# A nanobody against a Prevotella leucine-rich repeat protein

The target is a leucine-rich repeat protein from Prevotella sp., and the sequence used here may be a single domain of it. The site lies across its loops, which present a mixture of basic, acidic and uncharged side chains.

Target sequence: METIDNGAFACSRIEQINIPSHIKTIGLSAFRNTGLKSLVIEKSDDDSEKCMICRQAFKHCMQLKKVYLSKNVCLNDDTVFSDCPVLKTIEFDNPEVACK

The binder is a nanobody (VHH) of 118 residues, numbered sequentially rather than by an antibody scheme.

Starting sequence: QVKLEESGGGLVQAGGSLRLSCAASGSTFGLEDIGWFRQAPGKEREFVADITLSTGSTYYADSVKGRFTIYRDNYKNTVYLQMNSLKPEDTAVYYCNAVDLRDVKEYWGQGTQVTVSS

The two are predicted to dock like this:
């Protein structure tokens, strides 16, 4: 399984998730309006692997405070974490790899 | 089932203003977000702004904050992008985009050209 489908966890009460390194796509609004407090996207052993986080994937996550992204994560656009009022920073394992 | 029609594009001198319109028609009852993306020649499409219909909440790309304003017309099911203080870097095809939360799909318009001359 390489894709978290569009809307898969939207509006759920999930509070934490670690996304495995083999996930290549997190779909449109997949975690929108969830209770997430933290998010980890796990490191990949293969530096060429990329995880695309699609539009609004974490929009309106009102409790999301802590985000740790592996070096191969691509954010599709500015809407990925839109309306996350308590999210102050997003940490990358390697800042130079936050791909486009 | 949802159709988006953009209008209001054109040619304008730097420092000028334009207002883009996006009219949504069809099965619109599930629409939650309407917004704008743009794509300049040879570049990837980038987010500009959107508005969440249920809350009125707006969100802007950093490159347009303070210059662009997105708002809706409750009477016409239409979303507007007021673009002020335009720069040559704003030249692009502007696409309306809508997100429908009932079918979890996005819809795109055909685009309207904005050209800002120096």
């Amino acid at each position: 399984m390489e894709t978290i489908d569009n809307g898969a966890f939207a509006c759920s009460r999930i509070e934490q998730i670690n996304i495995p390194s083999h996930i290549k796509t997190i779909g449109l609004s997949a975690f929108r309006n969830t209770g997430l407090k933290s998010l980890v996207i796990e490191k990949s052993d293969d530096d060429s692997e990329k995880c695309m986080i699609c539009r609004q994937a974490f929009k309106h996550c009102m409790q999301l405070k802590k985000v740790y992204l592996s070096k191969n994560v691509c954010l599709n656009d500015d809407t990925v974490f839109s309306d996350c009022p308590v999210l102050k920073t997003i940490e990358f394992d390697n800042p130079e790899v936050a791909c486009k | 089932q949802v159709k988006l029609e953009e209008s209001g594009g054109g040619l304008v001198q730097a420092g000028g203003s334009l207002r883009l319109s996006c009219a949504a028609s069809g099965s619109t009852f599930g629409l939650e977000d309407i917004g704008w993306f743009r794509q300049a020649p040879g570049k990837e499409r980038e987010f500009v702004a959107d508005i969440t219909l249920s809350t009125g909440s707006t969100y802007y790309a950093d490159s347009v904050k303070g210059r662009f304003t997105i708002y809706r017309d409750n009477y016409k099911n239409t979303v507007y992008l007021q673009m002020n203080s335009l720069k040559p870097e704003d030249t692009a095809v502007y696409y309306c985009n809508a997100v429908d939360l009932r079918d979890v799909k996005e819809y795109w318009g055909q685009g309207t050209q904005v050209t800002v001359s120096s």

Plausible as they may look, all structures and binding effects described here are computed, not measured. In each round, a script makes one or two changes to the parent sequence, meaning the best design up to that point. The starting nanobody cannot be placed on the target with any confidence.

## The CDR2 and CDR3 loops

Round 1 puts threonine in place of Ser57 in CDR2 and glutamine in place of Glu106 in CDR3. The predicted effect is negative. Neither parent nor variant settles into a reliable pose, so contacts cannot explain the result, and both changes are dropped.

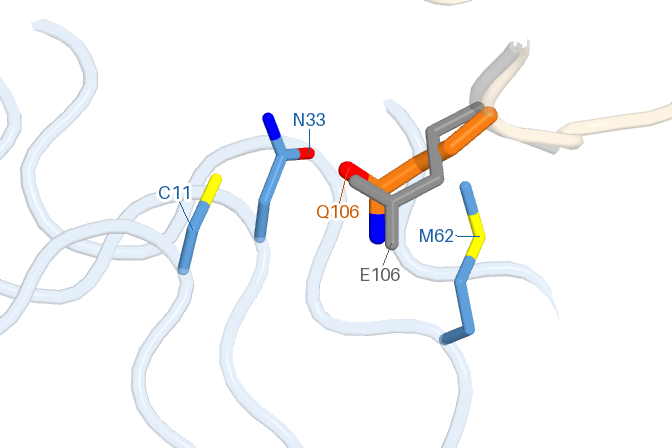
Glutamine in place of Glu106 near target Cys11, Asn33 and Met62, with the old binder laid onto the new pose; in close-ups the old side chain is gray, the new one orange and the target's residues blue. In every panel, a dashed line is a polar contact in that particular model; the text follows the consensus of the predictions, so the two can differ.

With glutamate in place of Asn97 in CDR3, round 2 also has a negative predicted effect. The change adds length and a negative charge, but the binder's position remains uncertain, leaving no contacts to interpret. Asn97 stays.

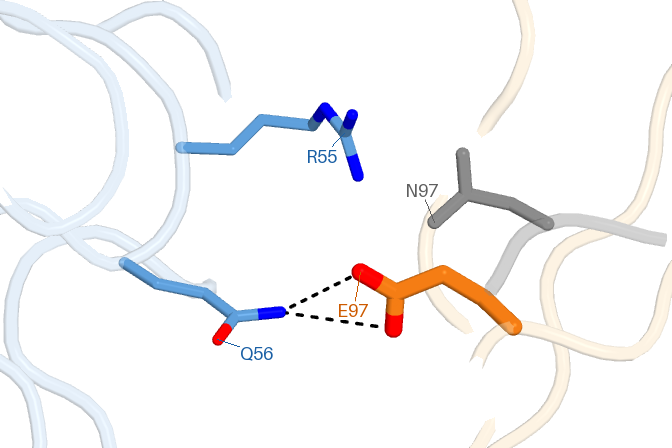
Glutamate in place of Asn97, with target Arg55 and Gln56.

Round 3 combines tyrosine in place of Ser57 with leucine in place of Val104 in CDR3, and the predicted effect is positive. A credible pose now appears. Tyr57 rests against target Asp83, while Leu104 lies against target Asn6 and Gly7 and makes a backbone hydrogen bond to Asn6. The larger side chains may help by reaching separate parts of the site, though neither can be credited alone. Both enter the parent sequence.

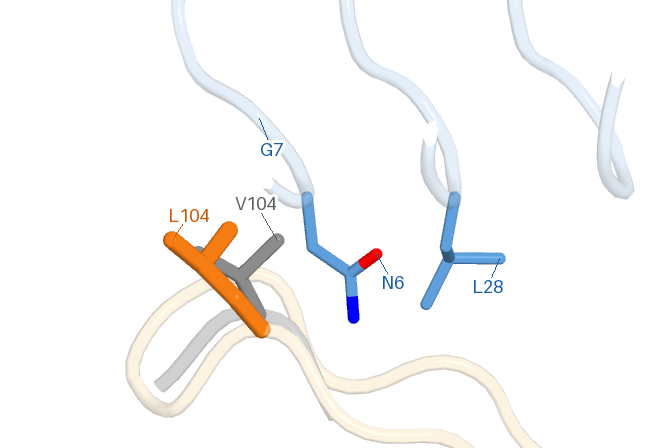
Leucine in place of Val104, with target Asn6, Gly7 and Leu28.

Phenylalanine goes in place of Leu104 in round 4, with a negative predicted effect. The ring still touches target Asn6 and Gly7 and extends to Ala10, Leu28 and Ser29. However, the backbone hydrogen bond disappears, and the binder's framework residue Phe37 leaves target Asp77. The extra bulk may shift the binder enough to cost more than it gains, and leucine is retained.

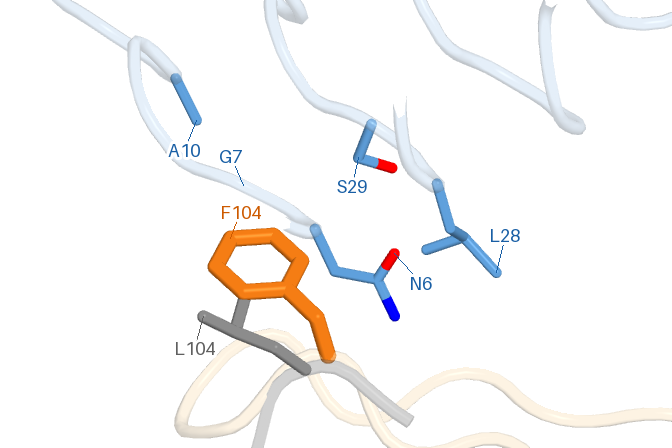
Phenylalanine in place of Leu104, with target Asn6, Gly7, Ala10, Leu28 and Ser29.

## Around target Arg32, Arg55 and Lys59

In round 5, glycine in place of Asp50 in CDR2 has a strongly negative predicted effect. The aspartate hydrogen-bonds to target Gln56 and forms a salt bridge with target Lys59. Glycine has no side chain to do either, and the variant has no dependable pose. This suggests that the carboxylate helps hold the binder in position.

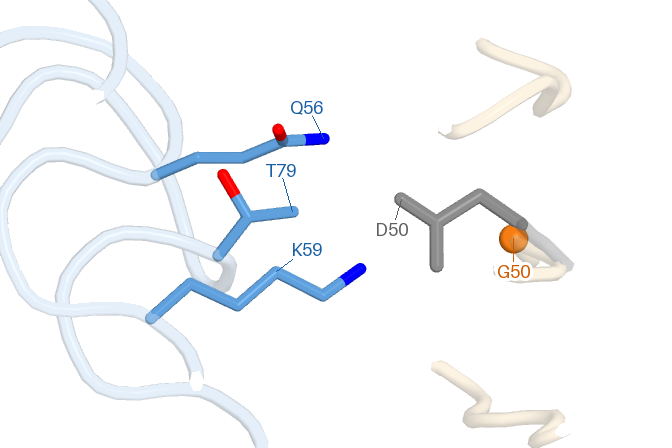
Glycine in place of Asp50, laid onto the earlier design's pose, with target Gln56, Lys59 and Thr79.

Round 6 puts valine in place of Lys105 and lysine in place of Glu106, both in CDR3. The predicted effect is strongly negative, and the pose becomes uncertain. In the parent, Lys105 only grazes target Leu28, whereas Glu106 forms a salt bridge with target Arg55. Setting a positive charge opposite that arginine is the likelier cause, although the changes are not tested separately.

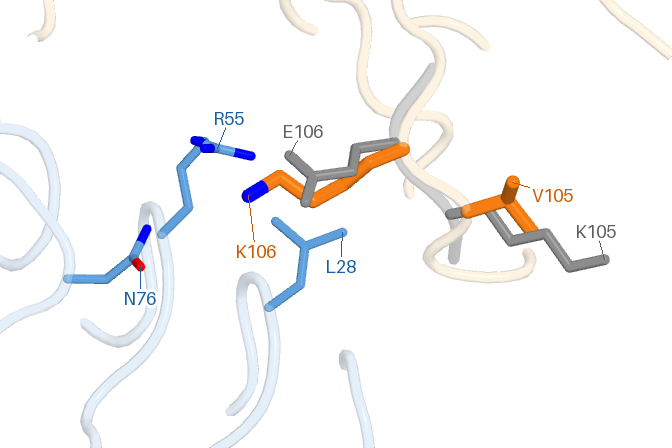
Valine in place of Lys105 and lysine in place of Glu106, laid onto the earlier design's pose, with target Leu28, Arg55 and Asn76.

Histidine in place of Tyr57 and tyrosine in place of Leu101 in CDR3 give round 7 a strongly negative prediction. The parent has Tyr57 against target Asp83 and Leu101 against target Arg32, but the variant cannot be placed reliably. The smaller ring at 57, the bulkier side chain at 101, or both could be responsible.

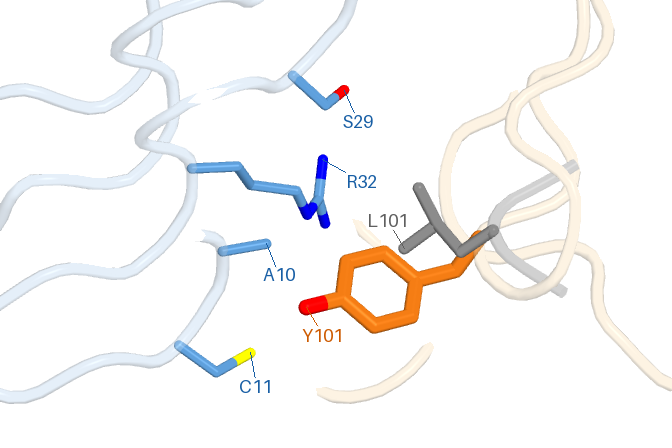
Tyrosine in place of Leu101, with target Ala10, Cys11, Ser29 and Arg32.

For round 8, CDR2 receives glutamine in place of Thr52 and arginine in place of Tyr57. Again the predicted effect is strongly negative, with no trustworthy pose. Thr52 hydrogen-bonds to target Lys59 in the parent, and the longer glutamine may not suit that spacing. Arginine could in principle pair with target Asp83, where the tyrosine sits, but its own contribution is unknown.

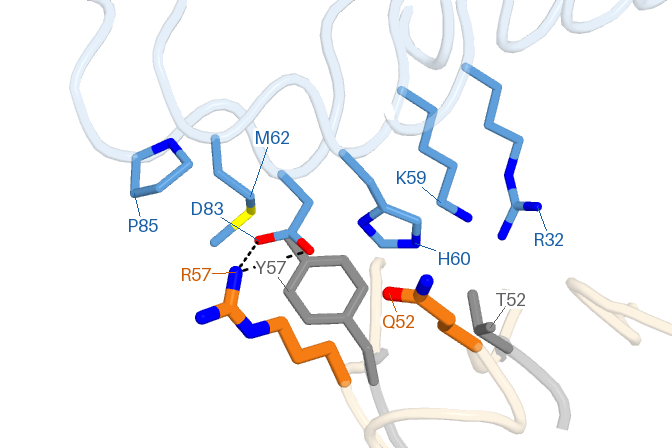
Glutamine in place of Thr52 and arginine in place of Tyr57, with target Arg32, Lys59, His60, Met62, Asp83 and Pro85.

Round 9 tries isoleucine in place of Leu101 with lysine in place of Leu104, and the predicted effect is strongly negative. The leucines contact target Arg32 and the Asn6 and Gly7 patch, respectively, while the variant has no settled position. Isoleucine branches closer to the backbone, and lysine brings charge to an uncharged patch. Either might disturb how CDR3 sits.

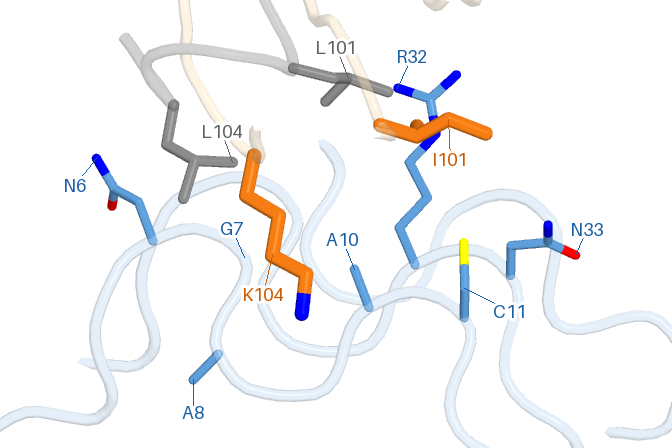
Isoleucine in place of Leu101 and lysine in place of Leu104, with target Asn6, Gly7, Ala8, Ala10, Cys11, Arg32 and Asn33.

The predicted effect of round 10, glycine in place of Asp33 in CDR1, is strongly negative. Asp33 forms salt bridges with target Arg32 and Lys59, and without it the pose is no longer credible. An acid able to reach both basic residues appears to anchor this region, though glycine may also loosen the loop. The parent sequence is still the one from round 3.

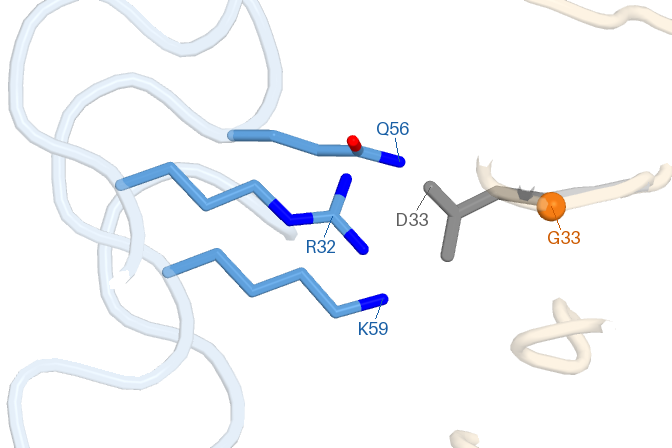
Glycine in place of Asp33, laid onto the earlier design's pose, with target Arg32, Gln56 and Lys59.

## The CDR2 flank and the base of CDR3

Round 11 puts threonine in place of Tyr59 in CDR2 and methionine in place of Leu101. The predicted effect is positive, and both are carried forward. Tyr59 touches target Asp78 and Ser82 and hydrogen-bonds to the Asp78 backbone; threonine keeps only the Ser82 contact. Met101 stays against target Arg32 and also reaches Ser29, perhaps because its chain is unbranched and flexible.

Elsewhere, binder Phe47 takes over from Phe37 against target Asp77, binder Glu44 stops resting against target Lys100, and binder Asp50 loses its salt bridge to Lys59. With so much traded, the contacts do not clearly explain the gain.

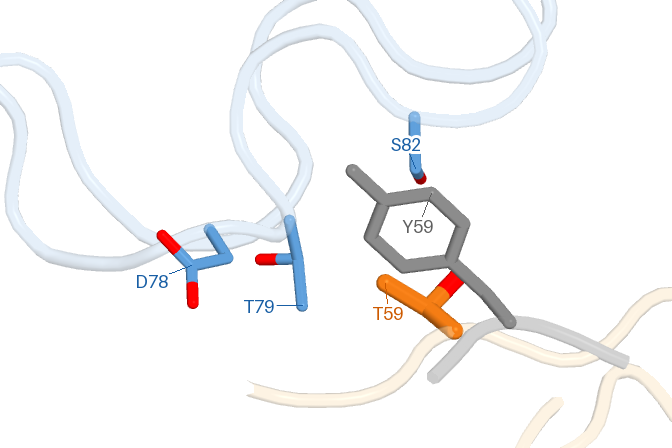
Threonine in place of Tyr59, with target Asp78, Thr79 and Ser82.

Serine in place of Asn97 gives round 12 a positive predicted effect. Both residues hydrogen-bond to target Arg55, so the visible differences lie around them. In the binder, Val99 now meets Arg55, Phe37 returns to target Asp77, and Asp50 regains its salt bridge with target Lys59. A smaller polar side chain may let the surfaces settle closer together. Ser97 joins the parent sequence.

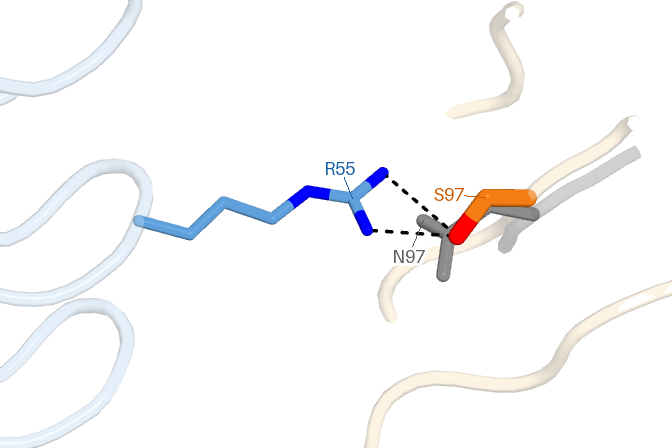
Serine in place of Asn97, with target Arg55.

## The CDR loops from target Arg32 to Asp83

Round 13 places leucine in place of Asp33, for a strongly negative predicted effect. In this parent, the aspartate hydrogen-bonds to target Gln56 as well as pairing with Arg32 and Lys59. Leucine is similarly branched but nonpolar, and it yields no reliable pose. Taken with the glycine result, this points to a need for the carboxylate itself.

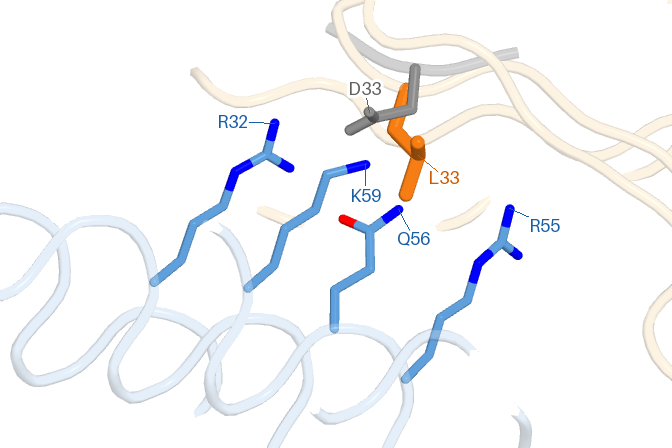
Leucine in place of Asp33, laid onto the earlier design's pose, with target Arg32, Arg55, Gln56 and Lys59.

In round 14, glutamate in place of Thr52 and leucine in place of Met101 have a negative predicted effect. Glu52 gives up threonine's hydrogen bond to target Lys59, instead forming a salt bridge with target Arg32 and touching and hydrogen-bonding to His60. Leu101 keeps the Arg32 contact but falls short of Ser29. Binder Thr59 trades its packing against target Ser82 for a hydrogen bond.

Meanwhile, binder Glu32 and Asp50 lose their salt bridges to Arg32 and Lys59, respectively. The added acid may compete with those already present, though the reversal at 101 could also contribute. Neither change is kept.

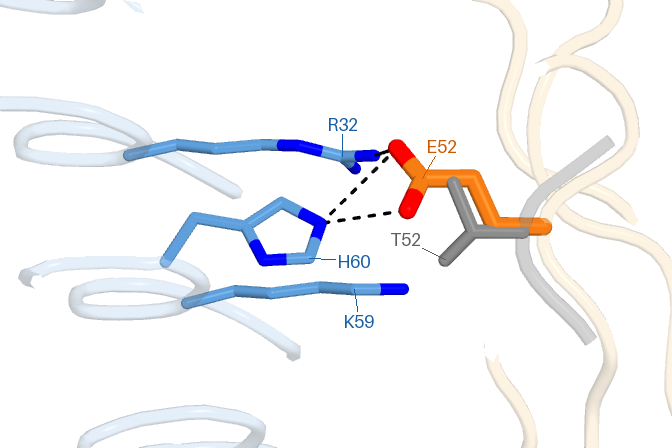
Glutamate in place of Thr52, with target Arg32, Lys59 and His60.

Round 15 pairs threonine in place of Glu32 in CDR1 with arginine in place of Tyr57, and the prediction is negative. Thr32 merely brushes target Arg32, where the glutamate forms a salt bridge. Arg57 stays against target Asp83, exchanging tyrosine's hydrogen bond to that residue's backbone for a salt bridge. Binder Leu104 also slips off target Gly7. The new charge pair apparently does not make up for these losses.

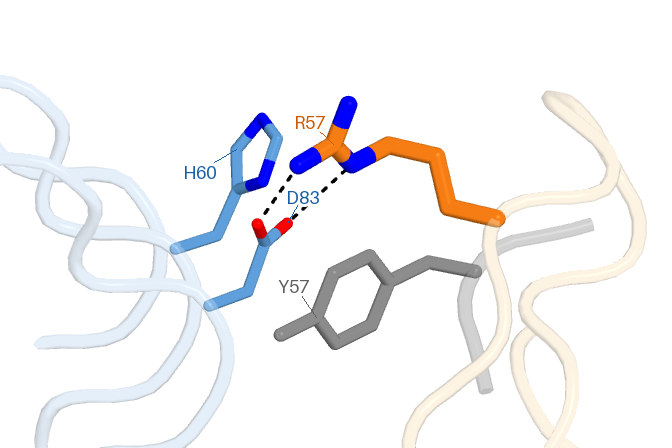
Arginine in place of Tyr57, with target His60 and Asp83.

The predicted effect is negative for round 16, which has isoleucine in place of Val99 in CDR3. Both side chains nestle against target Leu28, Arg55 and Gln56, so the contacts do not explain the difference. The space may simply suit the smaller valine, which stays.

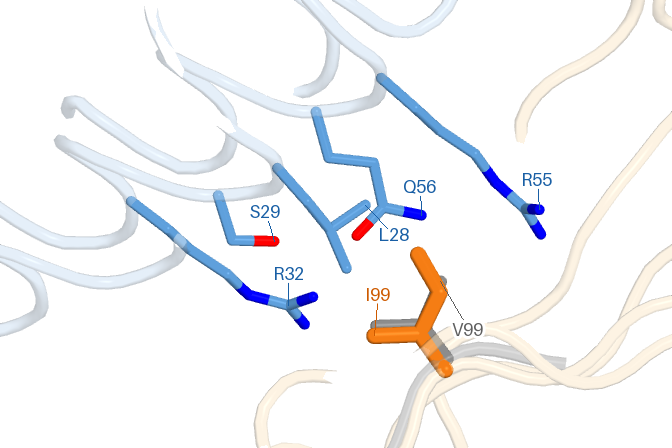
Isoleucine in place of Val99, with target Leu28, Ser29, Arg32, Arg55 and Gln56.

Serine in place of Asp33 and lysine in place of Tyr57 make up round 17, whose predicted effect is strongly negative. Confidence in the pose is lost. Serine can hydrogen-bond but cannot reproduce the salt bridges to target Arg32 and Lys59, and lysine removes the ring resting on target Asp83. The earlier results at 33 suggest that losing the aspartate could be enough, but lysine may share the cost.

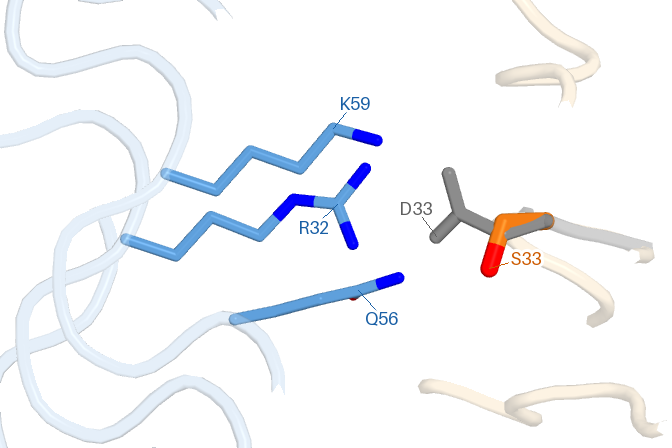
Serine in place of Asp33, laid onto the earlier design's pose, with target Arg32, Gln56 and Lys59.

Round 18 introduces histidine in place of Ser97, with a negative predicted effect. The ring makes only glancing contact with target Arg55, and serine's hydrogen bond is gone. Binder Glu32 loses its salt bridge to target Arg32, Phe47 leaves target Asp77, and Asp50 no longer hydrogen-bonds to target Gln56. Limited room at 97 would account for this and fits the results with asparagine and glutamate. Serine is retained.

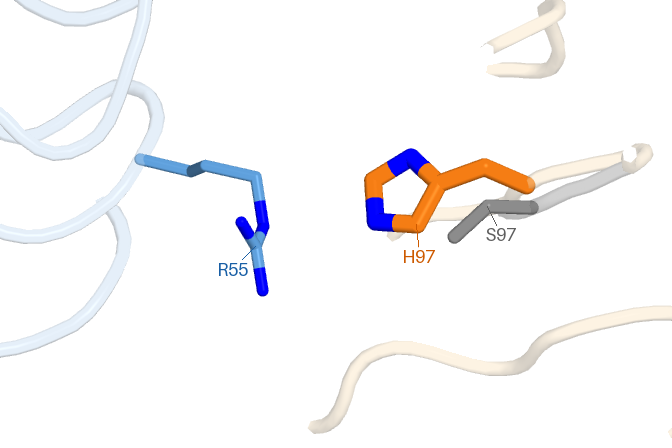
Histidine in place of Ser97, with target Arg55.

With arginine in place of Tyr57 and leucine in place of Thr59, the predicted effect of round 19 is roughly neutral. Arg57 lies against target Asp83 without tyrosine's hydrogen bond to the backbone, and Leu59 touches target Thr79 rather than Ser82. Binder Asp50 loses its bonds to target Gln56 and Lys59, and the contacts do not show what offsets this. Arginine at 57 thus seems tolerable in this combination, but the parent sequence is unchanged.

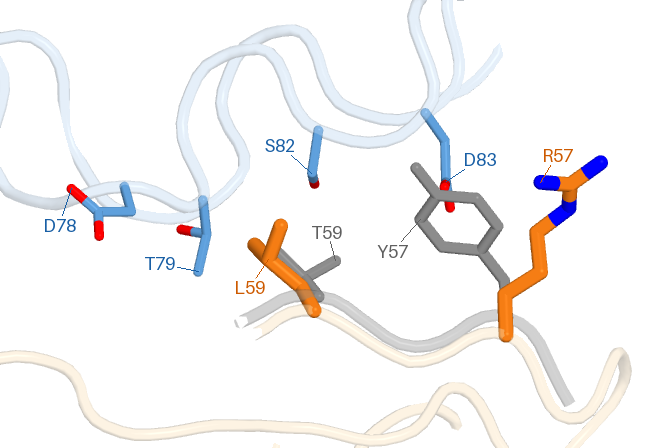
Arginine in place of Tyr57 and leucine in place of Thr59, with target Asp78, Thr79, Ser82 and Asp83.

## The interface as a whole

The best design is the one from round 12, which differs from the start by Tyr57, Thr59, Ser97, Met101 and Leu104. It is predicted to be far better than the starting nanobody, and its modelled interface carries moderate confidence.

Final sequence: QVKLEESGGGLVQAGGSLRLSCAASGSTFGLEDIGWFRQAPGKEREFVADITLSTGYTTYADSVKGRFTIYRDNYKNTVYLQMNSLKPEDTAVYYCSAVDMRDLKEYWGQGTQVTVSS

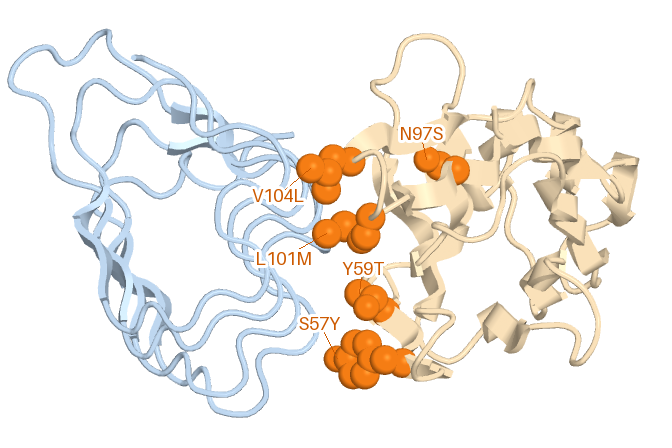
The whole final complex, with the target pale blue, the binder pale orange and the side chains that differ from the start as orange spheres.

The predictions favor a binder that meets the target's basic residues with well-placed acids. The clearest cases are Asp33, facing target Arg32, Gln56 and Lys59, and Asp50, facing Gln56 and Lys59. Binder Glu32 pairs with Arg32, Glu106 with Arg55, and Thr52 hydrogen-bonds to Lys59, though these are changed only alongside other positions.

In CDR3, the predictions favor a small hydrogen-bonding serine at 97 beside target Arg55, a compact valine at 99 against Leu28, Arg55 and Gln56, and leucine at 104 over Asn6 and Gly7. Methionine at 101, tyrosine at 57 and threonine at 59 suit target Arg32, Asp83 and Ser82, respectively, but each arrives in a paired change. In the binder's framework, Phe37 and Phe47 cover the region around target Asp77, and Glu44 pairs with target Lys100; none of these is varied.

The predictions argue against removing the acids at 33 or 50, against extra bulk at 97, 99 or 104, and, less certainly, against a positive charge at 106. They also give little reason to pursue a new contact or salt bridge that displaces those already holding the modelled interface together.